How does a small protein hold on to a surface that is greasy and polar at once? The target here is a methyl-accepting chemotaxis protein from the Bacillus cereus group, a bacterial chemoreceptor, and the sequence shown may be only one domain of it. Its binding site runs along helices where isoleucine, leucine and valine sit among lysine, arginine, glutamate, histidine and asparagine. A binder has to cover the greasy side chains without stranding the charged ones.

Everything said below about structure and binding is computed; none of it has been measured in a laboratory.

Target sequence: MGEKVTLVSDIAQIIKDISSQTNILSLNAAIEAARVGEHGRGFAVVAEEVRRLANNVEDAIKKINSNVESIVKGVATVNDVNKKLQEEVIDNQEKISKTMDKFEKIVN

Starting binder sequence: SKILKYIESDIPLLEELIDIAKNGIKRLKKIIKRLKKDIANSDDDDEVDANKSAIKIAEKVISVAKRLIKAAKKYVKALKDLKNS

Computed backbone of the complex, before any changes:
Amino acid sequence: MGEKVTLVSDIAQIIKDISSQTNILSLNAAIEAARVGEHGRGFAVVAEEVRRLANNVEDAIKKINSNVESIVKGVATVNDVNKKLQEEVIDNQEKISKTMDKFEKIVN
Amino acid sequence: SKILKYIESDIPLLEELIDIAKNGIKRLKKIIKRLKKDIANSDDDDEVDANKSAIKIAEKVISVAKRLIKAAKKYVKALKDLKNS
Repeated sequence: MGEKVTLVSDIAQIIKDISSQTNILSLNAAIEAARVGEHGRGFAVVAEEVRRLANNVEDAIKKINSNVESIVKGVATVNDVNKKLQEEVIDNQEKISKTMDKFEKIVN
Repeated sequence: SKILKYIESDIPLLEELIDIAKNGIKRLKKIIKRLKKDIANSDDDDEVDANKSAIKIAEKVISVAKRLIKAAKKYVKALKDLKNS
């Protein structure tokens, strides 16, 4: 459970970093397209497509992003509750075993 | 539970992100092919240099988009594994 929560958090950070890299490349393409002017018609086509991709990626990530922290916190809470329940089951099993041992001594 | 709702809502959004990146890669590959033809047919050195630089940027964006797809696929797998826990 803790390993899976860490993995989700790590992957979410990687996706944010990659989105930032896409935005930086979009800016660099726009700057270079402006610098080369009319001689860089091919560059303008690339800059437009990179900008389109960067915008679409950012829009999709905005929809995804709001849930990551809630998932991480929620899973951590469930894991803590499960650990406490497992400890209670073990403790109850020990109490039952000791009670049964006392009964066995009385009967025998 | 709230965790399950968050997981179920993010998976289709991540699949949409993967499709966006794949379509961007396809369009950039078509643009690169066109620019290579334009380079081969041009005698304008400034146009050739600009198109070579544009191809290098397009190739960097394709590399970044491929990394995004890999990360998003890992995220979907992690969410599905978490759902089954």

The binder is an 85-residue minibinder that lays two helices along this surface. In the starting model, helix 1 runs from Ile3, beside target Gly74 and Val75, to Leu35, beside target Gly42. Helix 2 runs back the other way, from Asp46 near target His39 to Leu79 near target Val8. Each design below makes two replacements in the parent sequence, meaning the best binder found up to that point. Before reading each solution, try to predict it.

Problem: What happens when helix 2 takes E47D and A50D together? In the parent sequence, Glu47 only grazes target His39, while the small Ala50 rests against target Val36.

Solution: Computed binding goes down, so the parent sequence stays as it is. Asp47 still does no more than graze His39. Asp50 now meets target Phe43 instead of Val36, and binder Leu35 loses its contact with Gly42. A likely reason is that a side chain larger than alanine, and here a charged one, sits poorly beside Phe43.

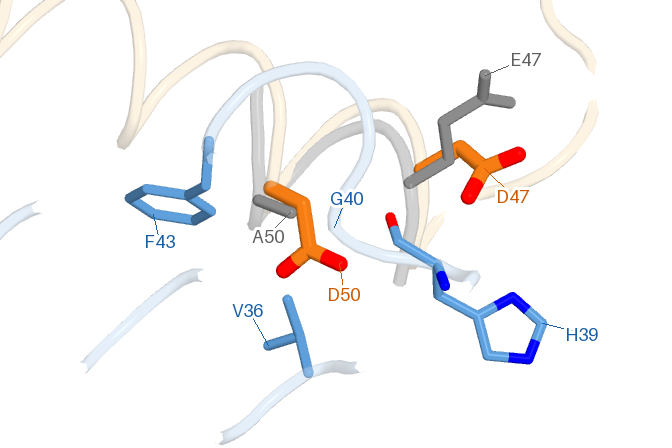
A50D and E47D near target Val36, His39, Gly40 and Phe43, with the old side chains in gray, the new ones in orange and the target's residues in blue. Only one of the repeated predictions is pictured each time, with dashes for its possible hydrogen bonds; the text goes by what most predictions agree on, which may be fewer bonds.

Problem: Now take Y6L on helix 1 with A54G on helix 2. Tyr6 lies against target Asn67, Ser70 and Ile71, and Ala54 touches target Phe43. Does the interface miss the aromatic ring?

Solution: Computed binding goes up, and both replacements enter the parent sequence. Leu6 touches the same three target residues as the tyrosine did. Gly54 merely brushes Phe43 and Val46, and neighboring Ala58 loses Val46. These contacts do not explain the gain, and the pair leaves open which replacement brings it.

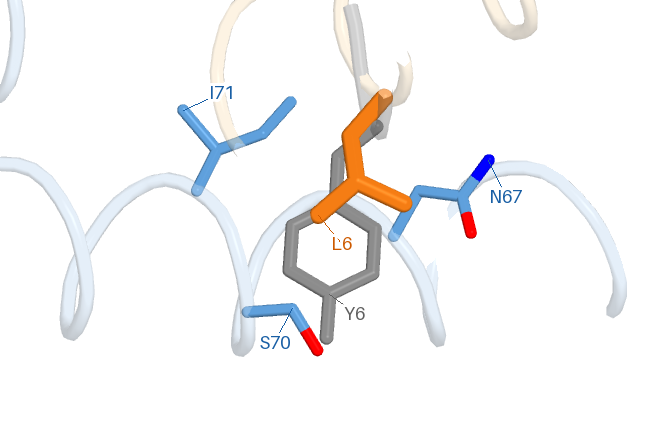
Y6L beside target Asn67, Ser70 and Ile71.

Problem: If leucine can stand at position 6, can phenylalanine? This design pairs L6F with S53Y. Leu6 touches target Asn67, Ser70 and Ile71, and Ser53, on helix 2, touches target Phe43.

Solution: Computed binding goes down by a large margin, and the parent sequence is kept. Phe6 holds Ser70 and Ile71 but loses Asn67. Tyr53 reaches target Glu32 as well as Phe43, yet binder Ile57 drops Ala29 and Ala71 drops Ile15. Two bulky rings probably crowd an interface that is already closely fitted, though the design cannot say which one does the harm.

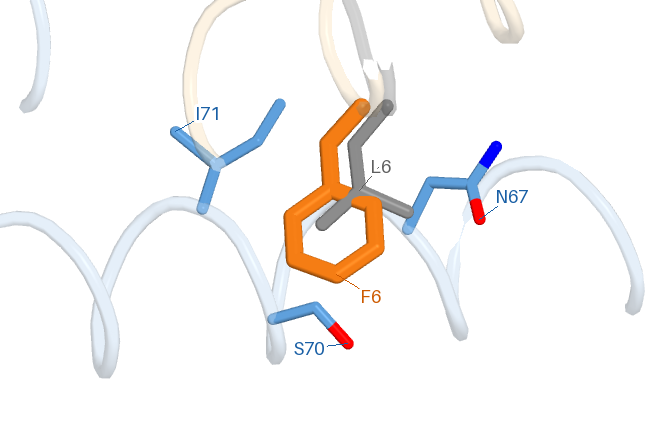
L6F beside target Asn67, Ser70 and Ile71.

Problem: Consider the middle of helix 1, with L17E and I20V. Leu17 is set among target Val57, Ala60 and Ile61, and Ile20 touches target Asn56. What does a negative charge do there?

Solution: It comes with a steep drop: computed binding goes down a long way, and the parent sequence does not change. Glu17 keeps only Ala60, while Val20 still meets Asn56. Binder Leu13 also loses Ile64, and Ser53 loses Phe43. The charge on Glu17, placed in a greasy patch, is the likelier culprit, although the two replacements are not separated.

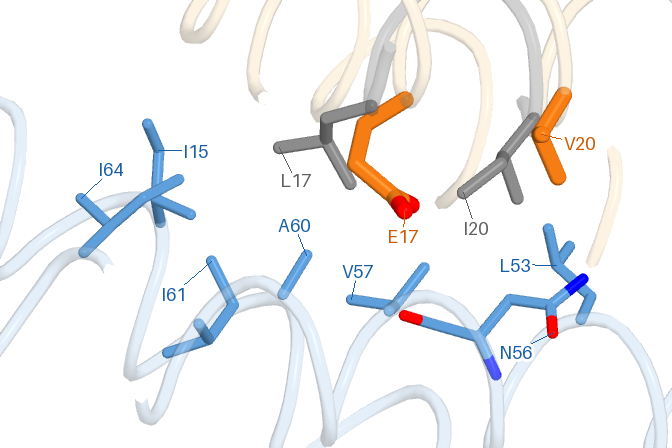
L17E and I20V near target Ile15, Leu53, Asn56, Val57, Ala60, Ile61 and Ile64.

Problem: At the start of helix 2, D46Q and E47K remove two negative charges and add a positive one. Asp46 rests against target His39, which Glu47 only skims. Does His39 care?

Solution: Not noticeably. Computed binding neither rises nor falls, and the parent sequence is retained. Gln46 keeps its contact with His39 and adds a hydrogen bond to it, while Lys47 stays at the margin. The extra bond brings no visible gain, perhaps because polar side chains of several kinds suit this edge equally well.

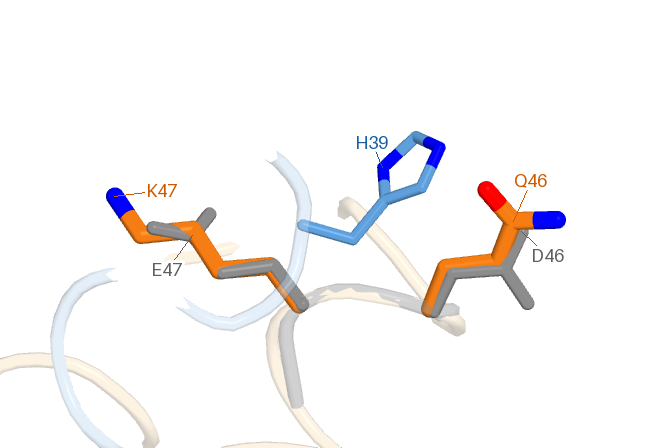
D46Q and E47K near target His39.

Problem: What does a hydrogen bond to target Gln21 contribute? Arg67, on helix 2, makes one and also lies against target Ile18. The design replaces it through R67K and adds N51D, where Asn51 just grazes target Gly42 and Phe43.

Solution: Computed binding holds level, so the parent sequence carries on unaltered. Lys67 only skims Ile18, and the bond to Gln21 is gone. Asp51 sits much as the asparagine did. The inference is that the bond to Gln21 matters little, at least while a positive charge remains at position 67.

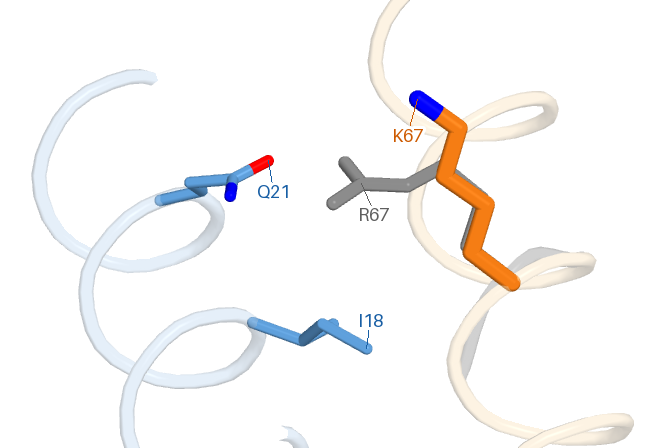
R67K near target Ile18 and Gln21.

Problem: Leu68, on helix 2, is surrounded by target Ile15, Ile18 and Val57. Could a larger side chain that also forms hydrogen bonds do better? Here L68Y comes with L28V, where Leu28, on helix 1, touches target Glu49.

Solution: Computed binding goes down sharply, and the parent sequence remains. Tyr68 does form new hydrogen bonds, one to the backbone of target Ser19 and one to Thr22, and it touches Ile18 and Ile61. But it gives up Ile15 and Val57, and Val28 hardly reaches Glu49. Elsewhere, binder Ile57 and Ala58 gain Val46, while Ile7, Asp10 and Leu17 lose Ile71, Ile64 and Ala60 respectively. The bulkier, more polar tyrosine probably suits this greasy spot less well than leucine.

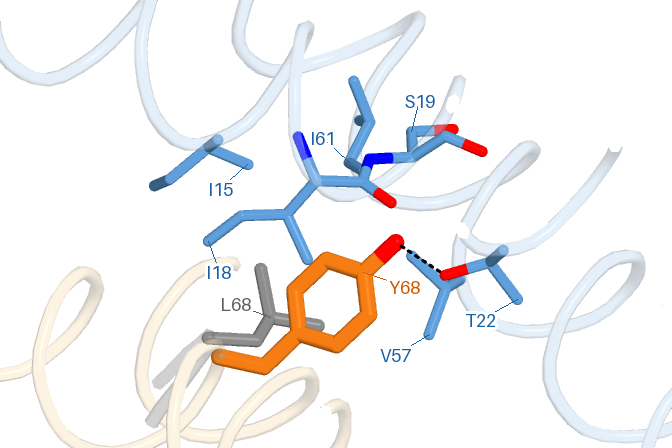
L68Y near target Ile15, Ile18, Ser19, Thr22, Val57 and Ile61.

Problem: Near the start of helix 1, Ile3 lies on target Gly74 and Val75, and Ile7 lies on target Ile71. What follows from I3F and I7Q?

Solution: A large loss: computed binding goes down, and the parent sequence is left alone. Phe3 shifts to target Val5, and Gln7 has only a faint contact with Val8. Binder Glu16 gains a salt bridge with Lys63, but Ala78 loses Leu7 and Leu82 loses Val5. Polar Gln7 is probably a poor substitute for a greasy side chain near Ile71, though Phe3 may share the blame.

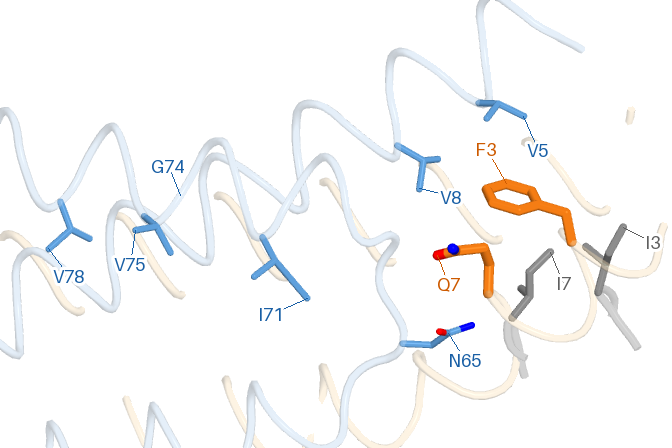
I3F and I7Q near target Val5, Val8, Asn65, Ile71, Gly74, Val75 and Val78.

Problem: Do small changes between greasy side chains matter on helix 2? A50V enlarges the residue beside target Val36, and L82V shortens the one beside target Val5.

Solution: Together they do. Computed binding goes down heavily, and the parent sequence persists. Val50 touches both Val36 and Phe43, while Val82 meets Lys4 rather than Val5. Binder Ile7, Asp10 and Asp46 lose Ile71, Ile64 and His39. Extra bulk at position 50 is one plausible cause, since this spot also holds a small alanine in the parent sequence, but the shorter Val82 cannot be ruled out.

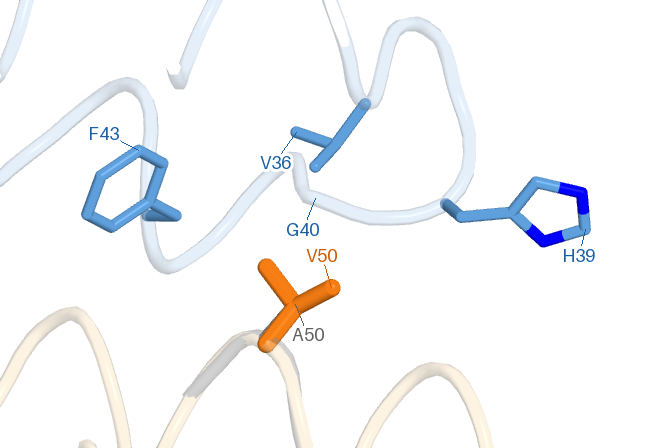
A50V near target Val36, His39, Gly40 and Phe43.

Problem: Leu14, on helix 1, presses on target Ile64. What if it becomes a lysine, through L14K, while E47R places a positive charge near target His39, which Glu47 only grazes?

Solution: Computed binding goes down, and the parent sequence stands. Lys14 touches both Ile15 and Ile64, so contact is not what it lacks. Arg47 remains at the margin of His39. Around them, binder Ser9 loses its hydrogen bond to Asn67, Asp10 loses Ile64 and Leu17 loses Ala60. A charge set between two isoleucines is the probable cost.

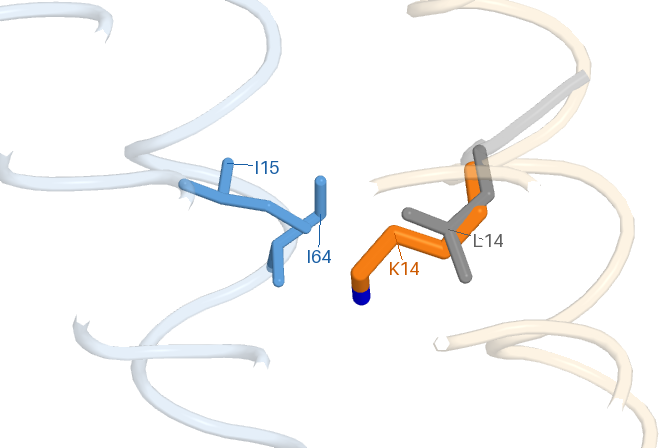
L14K near target Ile15 and Ile64.

Problem: Return to Leu68 and its neighbors, target Ile15, Ile18 and Val57. This design tries L68N, a smaller polar residue, together with A78G, where Ala78 touches target Leu7 farther along helix 2.

Solution: Computed binding goes down by a wide margin, leaving the parent sequence in place. Asn68 keeps Ile18 alone, Gly78 hardly meets Val8, and binder Asp10 loses Ile64. Polar Asn68 probably cannot replace leucine's greasy contacts, though A78G may add to the loss.

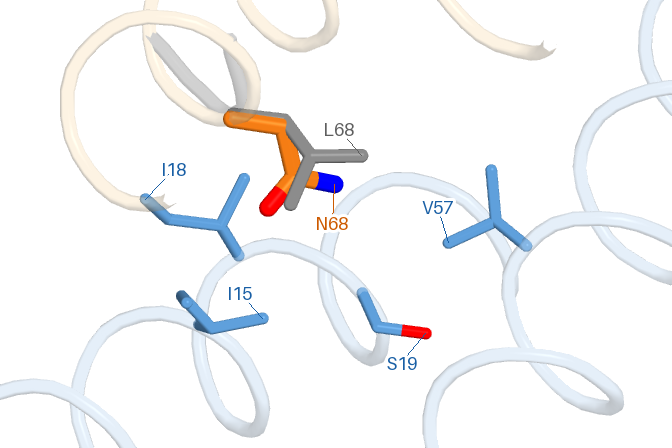
L68N near target Ile15, Ile18, Ser19 and Val57.

Problem: What if two side chains are trimmed, one on each helix? I7V shortens the residue on target Ile71, and R67G removes the side chain that touches target Ile18 and hydrogen-bonds to Gln21.

Solution: Computed binding goes down, and the parent sequence is preserved. Val7 now only skims Ile71, Gly67 only skims Ile18, and the bond to Gln21 disappears. Lys67 loses that same bond in an earlier design without a drop, so the shorter Val7 is one suspect, but glycine at 67 remains another.

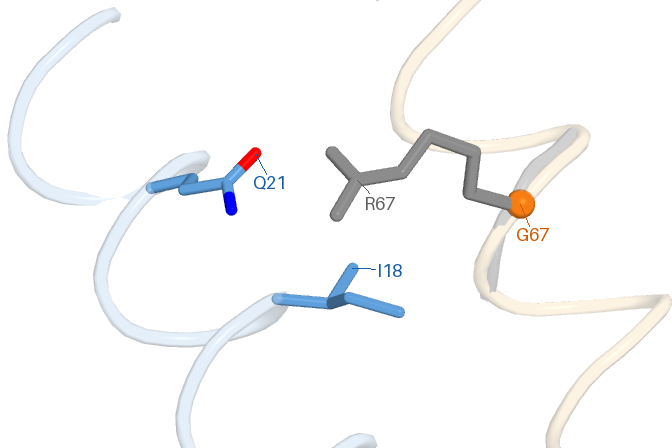
R67G near target Ile18 and Gln21.

Problem: Can a gentle swap and a severe one be told apart when they arrive together? I3L alters the residue on target Gly74 and Val75. L68D puts a negative charge beside target Ile15, Ile18 and Val57.

Solution: Computed binding goes down, and the parent sequence keeps its place. Leu3 holds Gly74 and Val75 and adds Ile71, whereas Asp68 retains only Ile18. Binder Leu82 also loses Val5. The charge at position 68 looks the more probable cause, because it faces greasy neighbors.

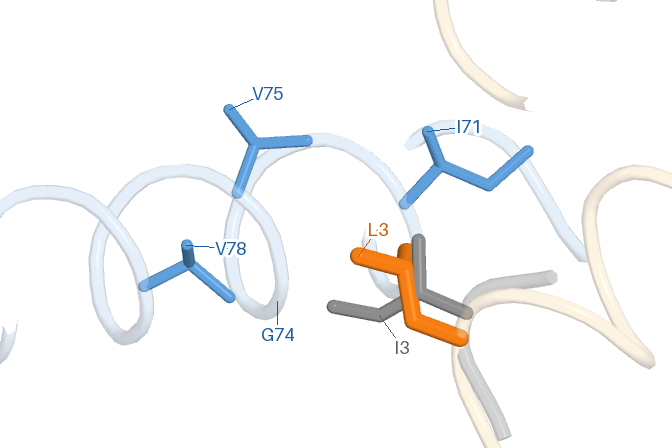
I3L near target Ile71, Gly74, Val75 and Val78.

Problem: Arg27, on helix 1, forms a salt bridge with target Glu49 and lies close to the like-charged Arg52. Will lysine do as well? R27K is joined by G54D, where Gly54 only brushes target Phe43 and Val46.

Solution: Computed binding goes down greatly, and the parent sequence endures. The model places neither Lys27 nor Asp54 dependably, so no new contacts can be read. Lysine keeps the positive charge, which makes the size of the fall hard to assign, and the contacts offer no explanation.

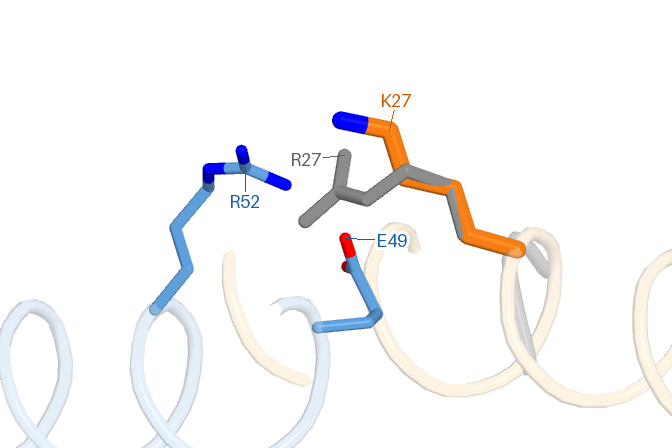
R27K near target Glu49 and Arg52.

Problem: D10Q neutralizes a helix 1 residue that touches target Ile64 and Asn67 and hydrogen-bonds to Asn67. Y75S removes a large ring on helix 2 that touches target Val8, Ile11, Ala12, Ile15, Ile64 and Val68. What do the two do together?

Solution: Computed binding goes up, and both replacements join the parent sequence. Gln10 keeps the old contacts and the bond to Asn67, and its side chain adds a hydrogen bond to the backbone of Ile64. Ser75 touches only Ile11. Binder Ile3 gains Val78, Leu17 gains Ile64, and the backbone of Leu6 hydrogen-bonds to Asn67, while Ala71 loses Ile15. Gln10's added bond may help, but the contacts lost at position 75 do not explain a gain, and neither replacement is tested alone.

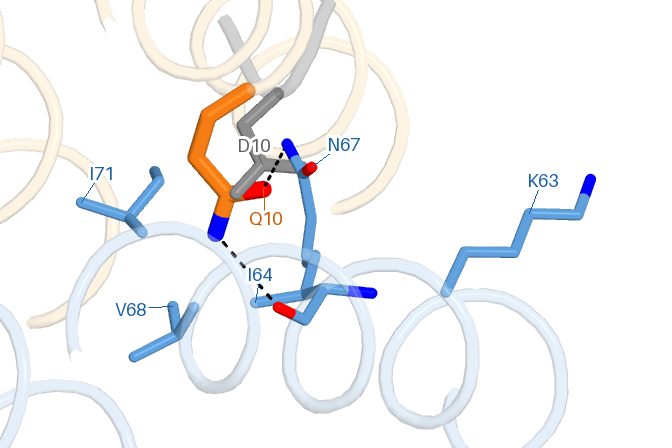
D10Q near target Lys63, Ile64, Asn67, Val68 and Ile71.

Problem: With this new parent sequence, how does I3L fare beside a different partner? Ile3 now touches target Gly74, Val75 and Val78. The partner, A40D, lies at the far end of helix 1, where Ala40 has no steady contact with the target.

Solution: Computed binding does not move appreciably, and the parent sequence is unchanged. Leu3 exchanges Val78 for Ile71, binder Gln10 also gains Ile71, and Asp40 stays clear of the target. Isoleucine and leucine are similarly greasy and similar in size, which may be why either serves.

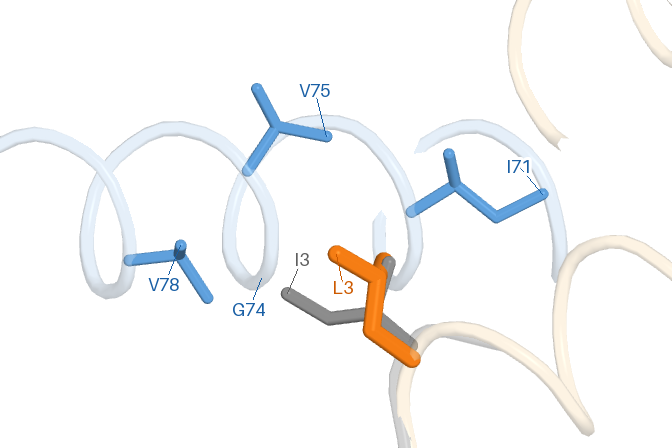
I3L near target Ile71, Gly74, Val75 and Val78.

Problem: Is every greasy residue near the interface needed? I39V changes a helix 1 residue with no steady target contact, and L79N puts a polar residue where helix 2 meets target Val8.

Solution: Apparently not. Computed binding stays flat, and the parent sequence goes forward as before. Asn79 still touches Val8, and Val39 remains away from the target. Position 79 probably tolerates polarity because its one target neighbor stays covered.

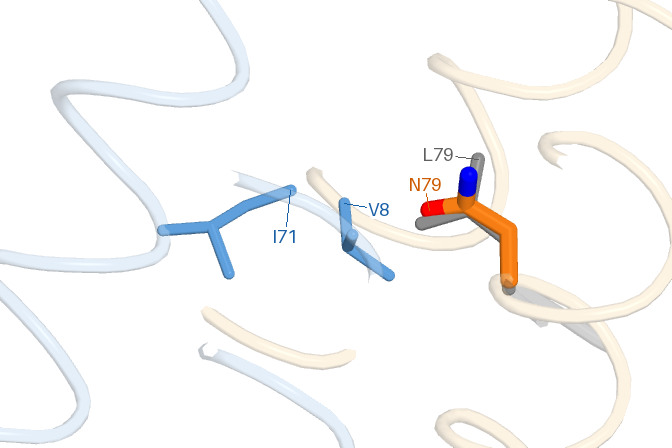
L79N near target Val8 and Ile71.

Problem: What about R34E, which reverses a charge on helix 1 where Arg34 has no steady target contact, alongside N51H, where Asn51 grazes target Gly42 and Phe43?

Solution: Computed binding shows no real change, so the parent sequence holds. His51 settles against Gly42, and Glu34 still makes no steady contact. A charge away from the target would be expected to matter little, and the extra touch on Gly42 brings no detectable benefit.

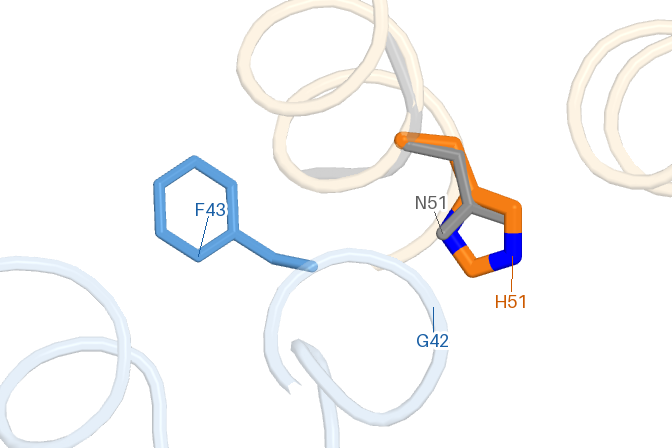
N51H near target Gly42 and Phe43.

The best design overall is therefore the parent sequence carrying Y6L, A54G, D10Q and Y75S. Compared with the starting binder, its computed binding goes up by a large margin, and its interface is modelled with confidence.

Final binder sequence: SKILKLIESQIPLLEELIDIAKNGIKRLKKIIKRLKKDIANSDDDDEVDANKSGIKIAEKVISVAKRLIKAAKKSVKALKDLKNS

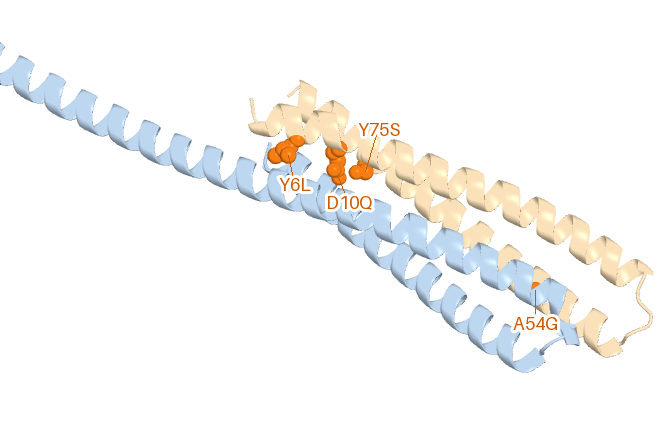
The whole final complex, with the target in pale blue, the binder in pale orange and the side chains that differ from the start shown as orange spheres.

What, then, does this target want from a binder? The predictions favor a greasy core along both helices. On helix 1, Leu14 and Leu17 face target Ile64 and the stretch from Val57 to Ile61, and designs that put a charge at either position lose computed binding. On helix 2, Leu68 sits among Ile15, Ile18 and Val57, and tyrosine, asparagine and aspartate there all appear in designs that fall. Each had a partner, but the pattern favors leucine.

Near the start of helix 1, the predictions favor a greasy residue at position 3, where leucine can stand in for isoleucine, and isoleucine at 7. Leucine at 6 belongs to a design that rises, phenylalanine to one that falls. Glutamine at 10 can bond with Asn67 and with the backbone of Ile64, though its benefit is not separated from that of Ser75.

Where helix 2 passes Phe43, small residues look safest: alanine at 50 and glycine at 54, with larger ones appearing only in designs that lose. Arg27, paired with Glu49, is best kept, although the evidence against lysine is clouded by its partner.

The edges are more forgiving. Positions 46, 51 and 79 accept the polar replacements tried, and position 67 accepts lysine. What the predictions advise against is charge in the greasy core, added bulk where the fit is close, and counting on a new hydrogen bond to repay lost greasy contact.